Side-chain replacements in a nanobody against YtwF

The target is the putative sulfurtransferase YtwF: MKTVSINKNRLFLQHIIYTMADLSQQEWEEQLEKDSNAVILDVRTEEEVEEGIIPNSINIDIYKGQEFVEELEKLDKTKNYYVYCRSGARSGQACAIMKNLGFDKAFNLQGGFMNWEGETA

The starting nanobody, numbered sequentially along its chain: QLQLVESGGGLVQPGGSLRLSCEASGFTVGTDDMYWYRQAPGKQRELVAFIFRDGYTIYADSVKGRFTISRDNAKNTVYLQMNSLRPEDTAIYYCVTDEPEDGIERDYWGKGTPVTVSS

Here is the predicted structure of the unmutated complex.
Amino acid sequence: MKTVSINKNRLFLQHIIYTMADLSQQEWEEQLEKDSNAVILDVRTEEEVEEGIIPNSINIDIYKGQEFVEELEKLDKTKNYYVYCRSGARSGQACAIMKNLGFDKAFNLQGGFMNWEGETA
Amino acid sequence: QLQLVESGGGLVQPGGSLRLSCEASGFTVGTDDMYWYRQAPGKQRELVAFIFRDGYTIYADSVKGRFTISRDNAKNTVYLQMNSLRPEDTAIYYCVTDEPEDGIERDYWGKGTPVTVSS
Repeated sequence: MKTVSINKNRLFLQHIIYTMADLSQQEWEEQLEKDSNAVILDVRTEEEVEEGIIPNSINIDIYKGQEFVEELEKLDKTKNYYVYCRSGARSGQACAIMKNLGFDKAFNLQGGFMNWEGETA
Repeated sequence: QLQLVESGGGLVQPGGSLRLSCEASGFTVGTDDMYWYRQAPGKQRELVAFIFRDGYTIYADSVKGRFTISRDNAKNTVYLQMNSLRPEDTAIYYCVTDEPEDGIERDYWGKGTPVTVSS
């Protein structure tokens, strides 16, 4: 078994919240592939999006604050959201916000786009 | 060095009030999104309040109308004013931010300040 050196703050967070909707890349991909009600949500900046995306992503930049919330409120909250950012940190917060706004299902990609090994566009 | 230090927790009776403070160093609170999370024993952590860098705020439904997040940029401090406290508000309260370091965003958490609401 590999011992992965990870940031203690991230490890501590995992131990506190390991039952939240944080999914490994494998879990996230496999669940997404089977999900006919899925939307892929990229919460990165426009500049990051220009450098590559997970195919079929919609983008709403969390750093835009009130605008981010207003754009989320326009979405169909009955869908299942597969949320990512560069490392998984921003998208973890996005998932928490979405749950608070009445989205039932928001799944964070652990490791983010920087560790993504799937198809890109 | 980025640090977040929470204070203001304690024992309070139901219906009481507390004001939590989160003093930041190593960054300016007005430039980052800031959050309060809480975790009760045996439960998952939950978002309590969120203040975006543009000043927009969001609250968990369970605390709306009772809790207020605010910031004082001059003191580099974020506050959580908690009114009409209930036993279910008992938890360790954490101040959290995301801040880039070497081009990689990271979660930074304070050590937490315990709040007990009990008669």

All structures and binding effects described here are computed predictions, not measurements.

1. What does D54→L/D107→M do to the starting nanobody? In CDR2, D54 rests against target G65 and hydrogen-bonds to the backbone of target Q66; in CDR3, D107 grazes target A89 and Q93. Prediction: The variant is far less likely to bind, by the model. No reliable pose emerges. Leucine's side chain cannot supply the hydrogen bond, which may matter, but either replacement could be responsible.

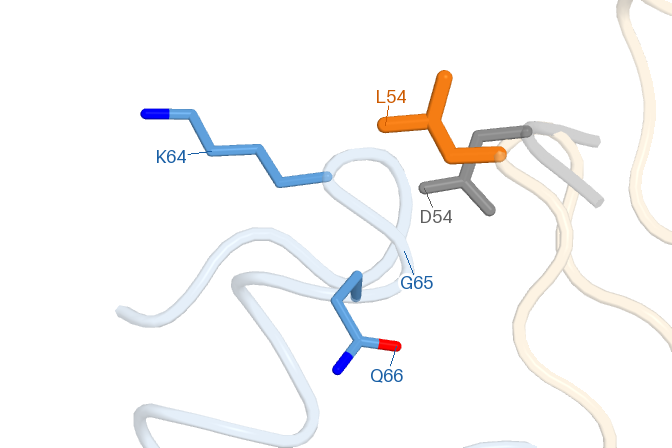
D54→L beside target K64, G65 and Q66, with the old side chain gray, the new one orange and the target blue. Throughout, dashed lines are the polar contacts of just the one model drawn; some don't hold up in repeat predictions, and the text doesn't count them.

2. How does F52→N fare? This CDR2 phenylalanine lies against target G65, F68, V69 and I97. Prediction: It is predicted to diminish binding sharply. The complex cannot be modelled with confidence; a small, polar amide probably covers this hydrophobic patch poorly.

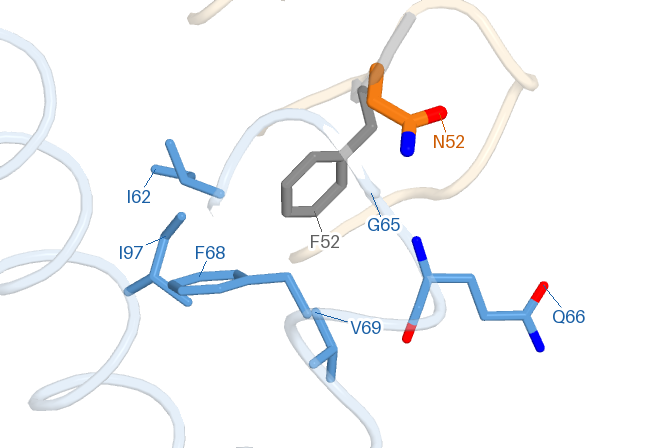
F52→N, overlaid on the earlier pose, near target G65, F68, V69 and I97.

3. What about D54→Y alone, at the binder's contact with target G65 and Q66? Prediction: By the model, binding becomes much less likely. There is no dependable pose to inspect, but tyrosine may be too bulky to approach the target backbone as aspartate does.

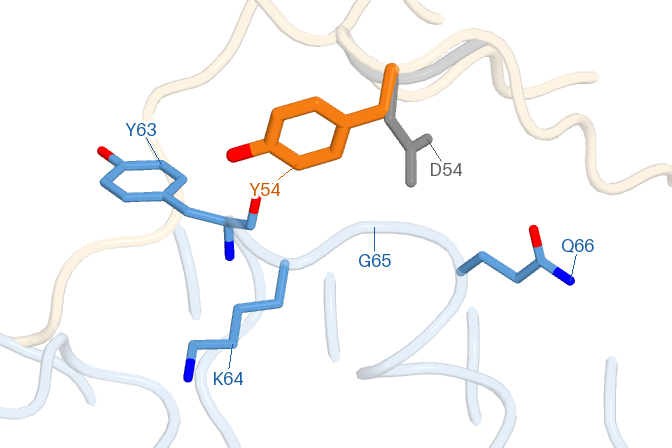
D54→Y, overlaid on the earlier pose, beside target Y63 through Q66.

4. What happens with D54→L/E105→Q? Binder D54 meets target G65 and Q66, while E105 in CDR3 touches target A89, hydrogen-bonds to S87 and the R90 backbone, and forms a salt bridge with R90. Prediction: The pair is predicted to diminish binding greatly, so the starting design remains the current lead. The variant's placement is uncertain. Losing a hydrogen bond, the charge opposite target R90, or both could explain this.

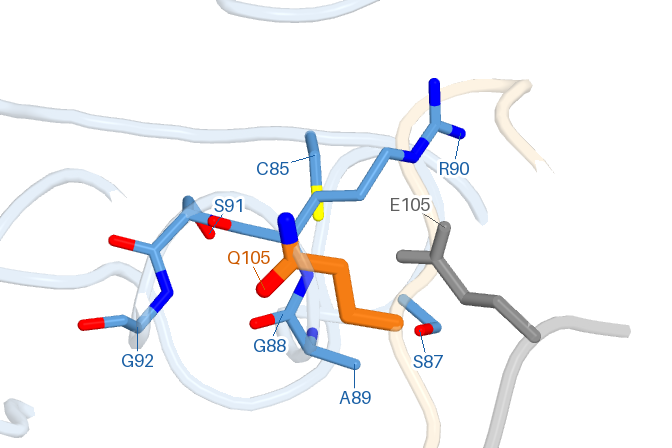
E105→Q, overlaid on the earlier pose, near target S87, A89 and R90.

5. How does the target receive I58→Y? The CDR2 isoleucine sits against target V69 and I97. Prediction: This replacement is predicted to boost binding and joins the current lead. Y58 contacts target N100 and L101 and hydrogen-bonds to the N100 backbone, suggesting that its reach and hydroxyl suit this helix. Binder Y59 loses its backbone bond to target N100, while binder Q44 gains a bond to the target Y18 backbone and binder D98 meets target A89.

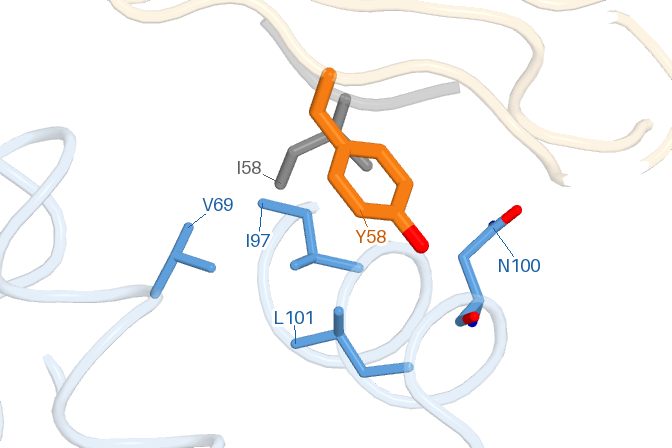
I58→Y among target V69, I97, N100 and L101.

6. What follows from E99→G/D107→T in CDR3? E99 only brushes target Y63, as D107 does target A89 and Q93. Prediction: The variant is more likely to bind, by the model, and both replacements carry forward. G99 has no lasting contact, and T107 stays peripheral. Binder E105 trades a hydrogen bond with target S87 for one with Y63; binder Y37 loses its packing against target Q93, and binder Q44 its bond to target Y18. Reduced negative charge or a more flexible loop might help, but the contacts give no clear explanation.

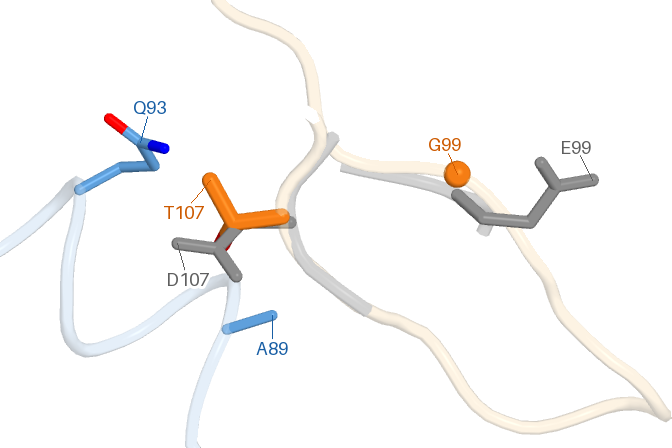
E99→G/D107→T, shown with target A89 and Q93.

7. What is the effect of Y56→I, where the CDR2 tyrosine leans on target Q66 and V69? Prediction: Modelled binding is essentially unchanged, and the current lead stays. I56 keeps only the Q66 contact, so the ring appears dispensable.

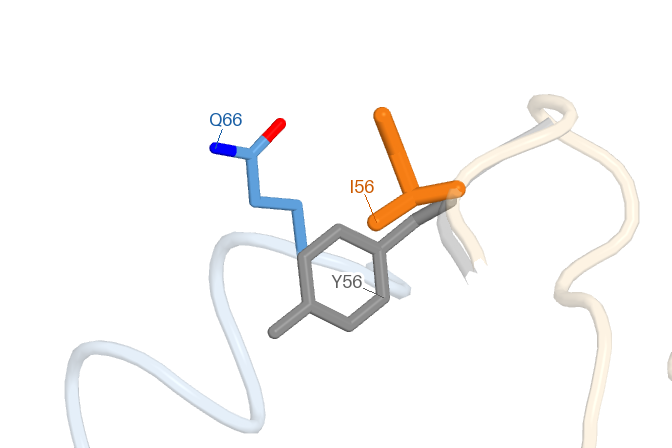
Y56→I beside target Q66, with the old binder overlaid on the new pose.

8. And Y56→V, a still smaller substitute for the ring against target Q66 and V69? Prediction: The variant is about as likely to bind as the current lead, by the model, and is not adopted. V56 touches target Q66, while binder Y58 exchanges target L101 for V69, perhaps compensating.

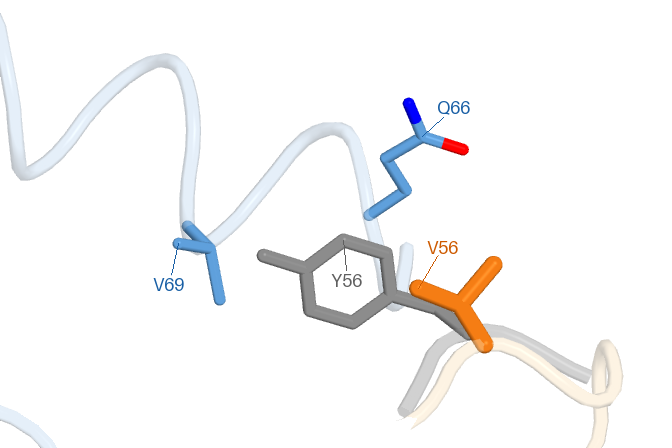
Y56→V next to target Q66 and V69.

9. What comes of F52→I/R106→K? In the current lead, F52 covers target G65, F68 and I97, and R106 in CDR3 skims target A89. Prediction: Together they are predicted to diminish binding steeply. I52 retains only G65, and binder D54 loses its bond to the target Q66 backbone. K106 still skims A89, so the missing ring is the likelier cause: hydrophobicity without the same shape may not suffice.

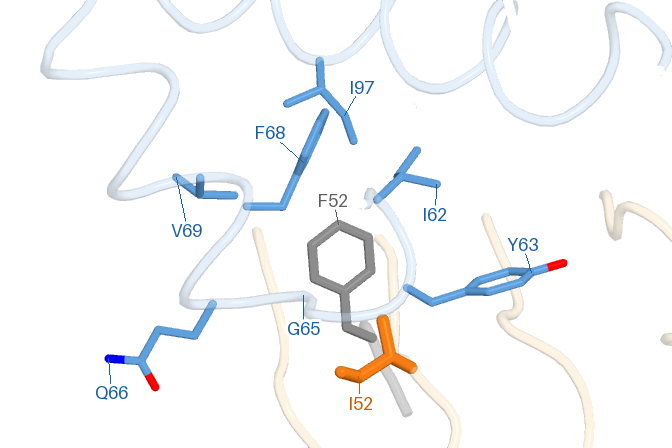
F52→I facing target G65, F68, V69 and I97.

10. How does Y35→T/R53→F compare? Y35 in CDR1 contacts target Q93, and R53 in CDR2 lies against target Y63. Prediction: This variant is much less likely to bind, by the model. T35 hydrogen-bonds to Q93, which binder F50 now also touches, but F53 finds no stable partner. Binder E105 switches its bond from target Y63 to S87, and binder I104 leaves target M114. Releasing Y63 may outweigh the gains, though neither replacement is tested alone.

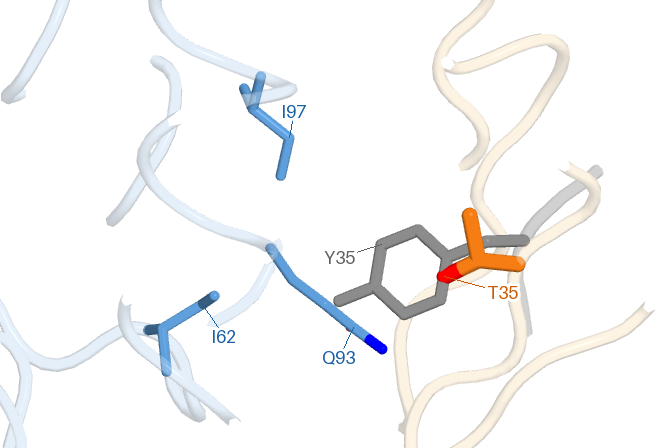
Y35→T near target I62, Q93 and I97.

11. What if the CDR2 arginine changes place, through R53→S/Y56→R? Binder R53 touches target Y63, and binder Y56 touches target Q66 and V69. Prediction: The combination is predicted to diminish binding severely. R56 contacts and hydrogen-bonds to Q66, and binder Y58 reaches V69, but S53 loses Y63 and binder D54 loses the Q66 backbone. Since position 56 tolerates other residues, suspicion falls on removing R53, although the new arginine could also contribute.

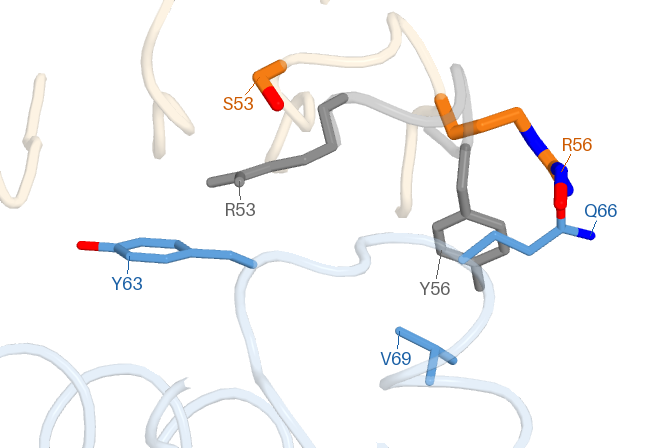
R53→S/Y56→R with target Y63, Q66 and V69.

12. Where does Y56→L/R106→P leave the binder? Y56 rests on target Q66 and V69, while R106 scarcely reaches target A89. Prediction: By the model, it is far less likely to bind. Both new residues preserve those contacts, yet binder I104 loses target M114, and binder E105 loses target Y63 and sits near the negatively charged target E48. Proline's constrained backbone may distort CDR3, bringing like charges together.

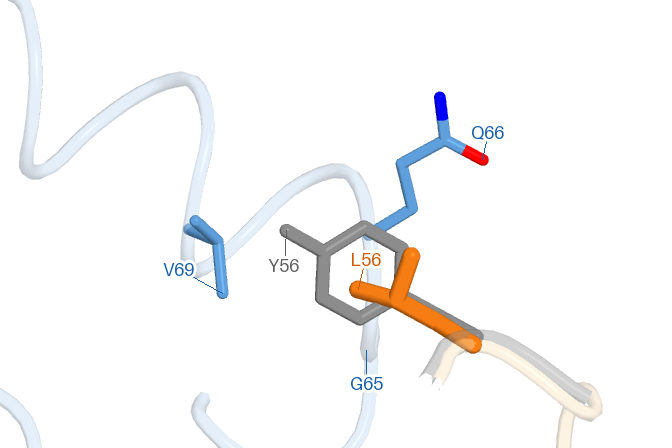
Y56→L alongside target G65, Q66 and V69.

13. What results from F52→D/E105→Y? Binder F52 contacts target G65, F68 and I97; binder E105 pairs with target R90 and hydrogen-bonds to target Y63 and, through its backbone, S87. Prediction: These replacements are predicted to diminish binding heavily. No trustworthy pose results. Placing a charge on a hydrophobic patch and removing a salt bridge are both plausible causes.

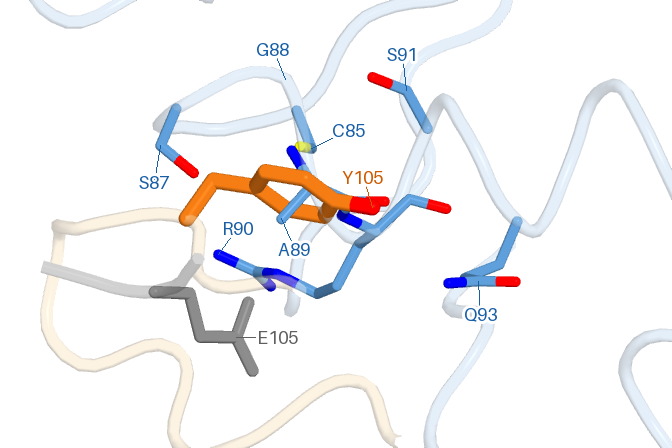
E105→Y, overlaid on the earlier pose, near target S87, A89 and R90.

14. How about F52→Y/E105→K, at the same binder positions facing target F68 and I97 and target R90, respectively? Prediction: Binding is much less likely, by the model. The pose is unresolved. Lysine probably repels R90, and the added hydroxyl may suit the hydrophobic patch poorly, but their effects cannot be separated.

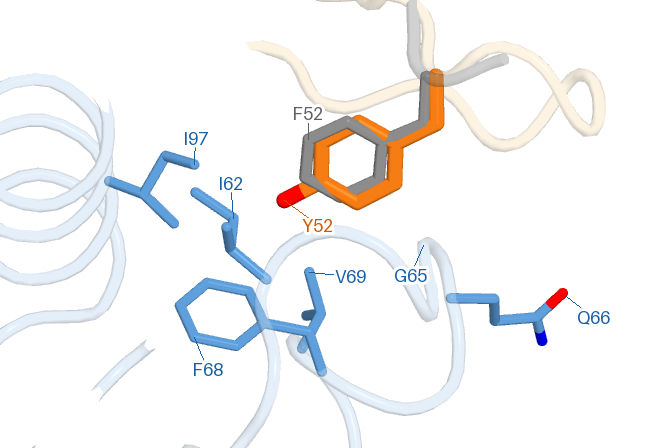
F52→Y, overlaid on the earlier pose, near target G65, F68, V69 and I97.

15. What does D54→Q/R106→F bring? Binder D54 meets target G65 and the Q66 backbone, and binder R106 lightly touches target A89. Prediction: Computed binding holds roughly steady, so the current lead stands. Q54 hydrogen-bonds to the target Y63 backbone instead, and F106 remains marginal. Bonding to this stretch of backbone may matter more than negative charge.

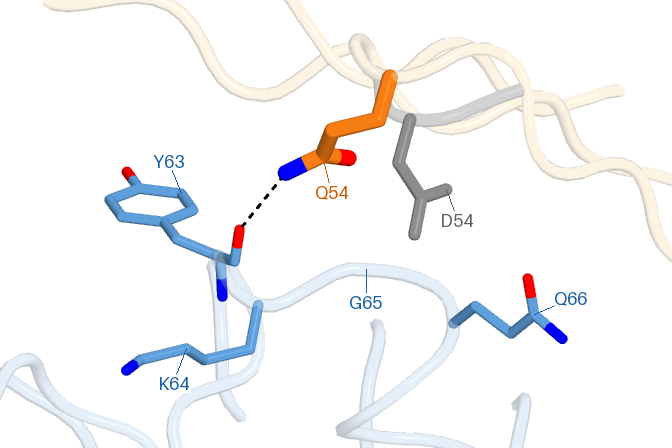
D54→Q beside target Y63, K64, G65 and Q66.

16. How does Y35→E/D98→P play out? Binder Y35 contacts target Q93; D98 in CDR3 touches target A89 and Q93 and hydrogen-bonds to the latter. Prediction: The pair is predicted to diminish binding strongly. The pose shifts: E35 bonds to Q93 and binder F50 meets it, but P98 keeps only the packing contacts, and binder Y37 also loses its Q93 bond. Disturbing this polar network may be the cost, whichever replacement drives it.

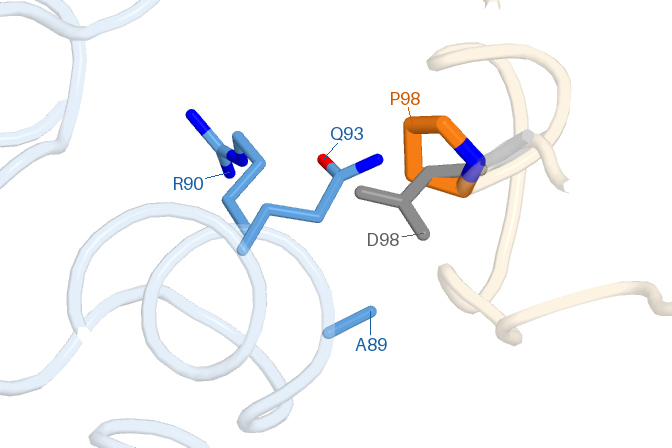
D98→P near target A89, R90 and Q93.

17. What happens with D32→H/F50→T? D32 in CDR1 has no persistent target contact, and F50 in CDR2 presses against target I97. Prediction: The variant is more likely to bind, by the model, and becomes the current lead. H32 likewise lacks a steady partner, and T50 only grazes I97, so the contacts do not explain the gain.

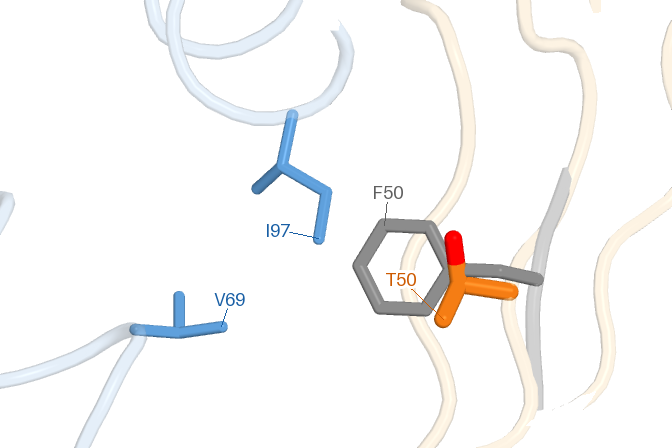
F50→T beside target V69 and I97.

The best design overall carries D32→H/F50→T/I58→Y/E99→G/D107→T and is far more likely to bind than the start, by the model, with a confidently predicted interface.

Its sequence is: QLQLVESGGGLVQPGGSLRLSCEASGFTVGTHDMYWYRQAPGKQRELVATIFRDGYTYYADSVKGRFTISRDNAKNTVYLQMNSLRPEDTAIYYCVTDGPEDGIERTYWGKGTPVTVSS

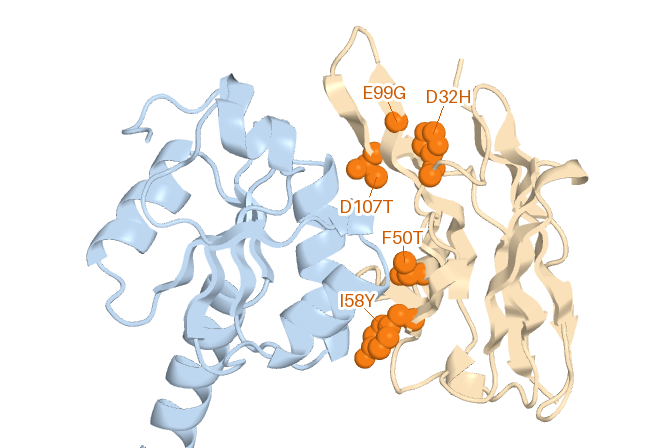
The whole final complex, with the target pale blue, the binder pale orange and side chains that differ from the start as orange spheres.

Against YtwF, the predictions favor a CDR2 with phenylalanine at 52 over target G65, F68, V69 and I97, and tyrosine at 58 against target N100 and L101. Paired replacements suggest, less directly, keeping arginine at 53 on target Y63, a slender hydrogen-bonding residue such as aspartate or glutamine at 54, and glutamate at 105 opposite target R90. They also favor preserving binder Y35, Y37 and D98 around target Q93, and a CDR3 shape that holds I104 against target M114.

Binder position 56 accepts tyrosine, isoleucine or valine, while G99 with T107 and H32 with T50 are favored as pairs despite little direct contact. The predictions argue against smaller or polar residues at binder position 52, a bulky ring and possibly leucine at 54, and probably against losing the negative charge at 105 or placing proline at 98 or 106.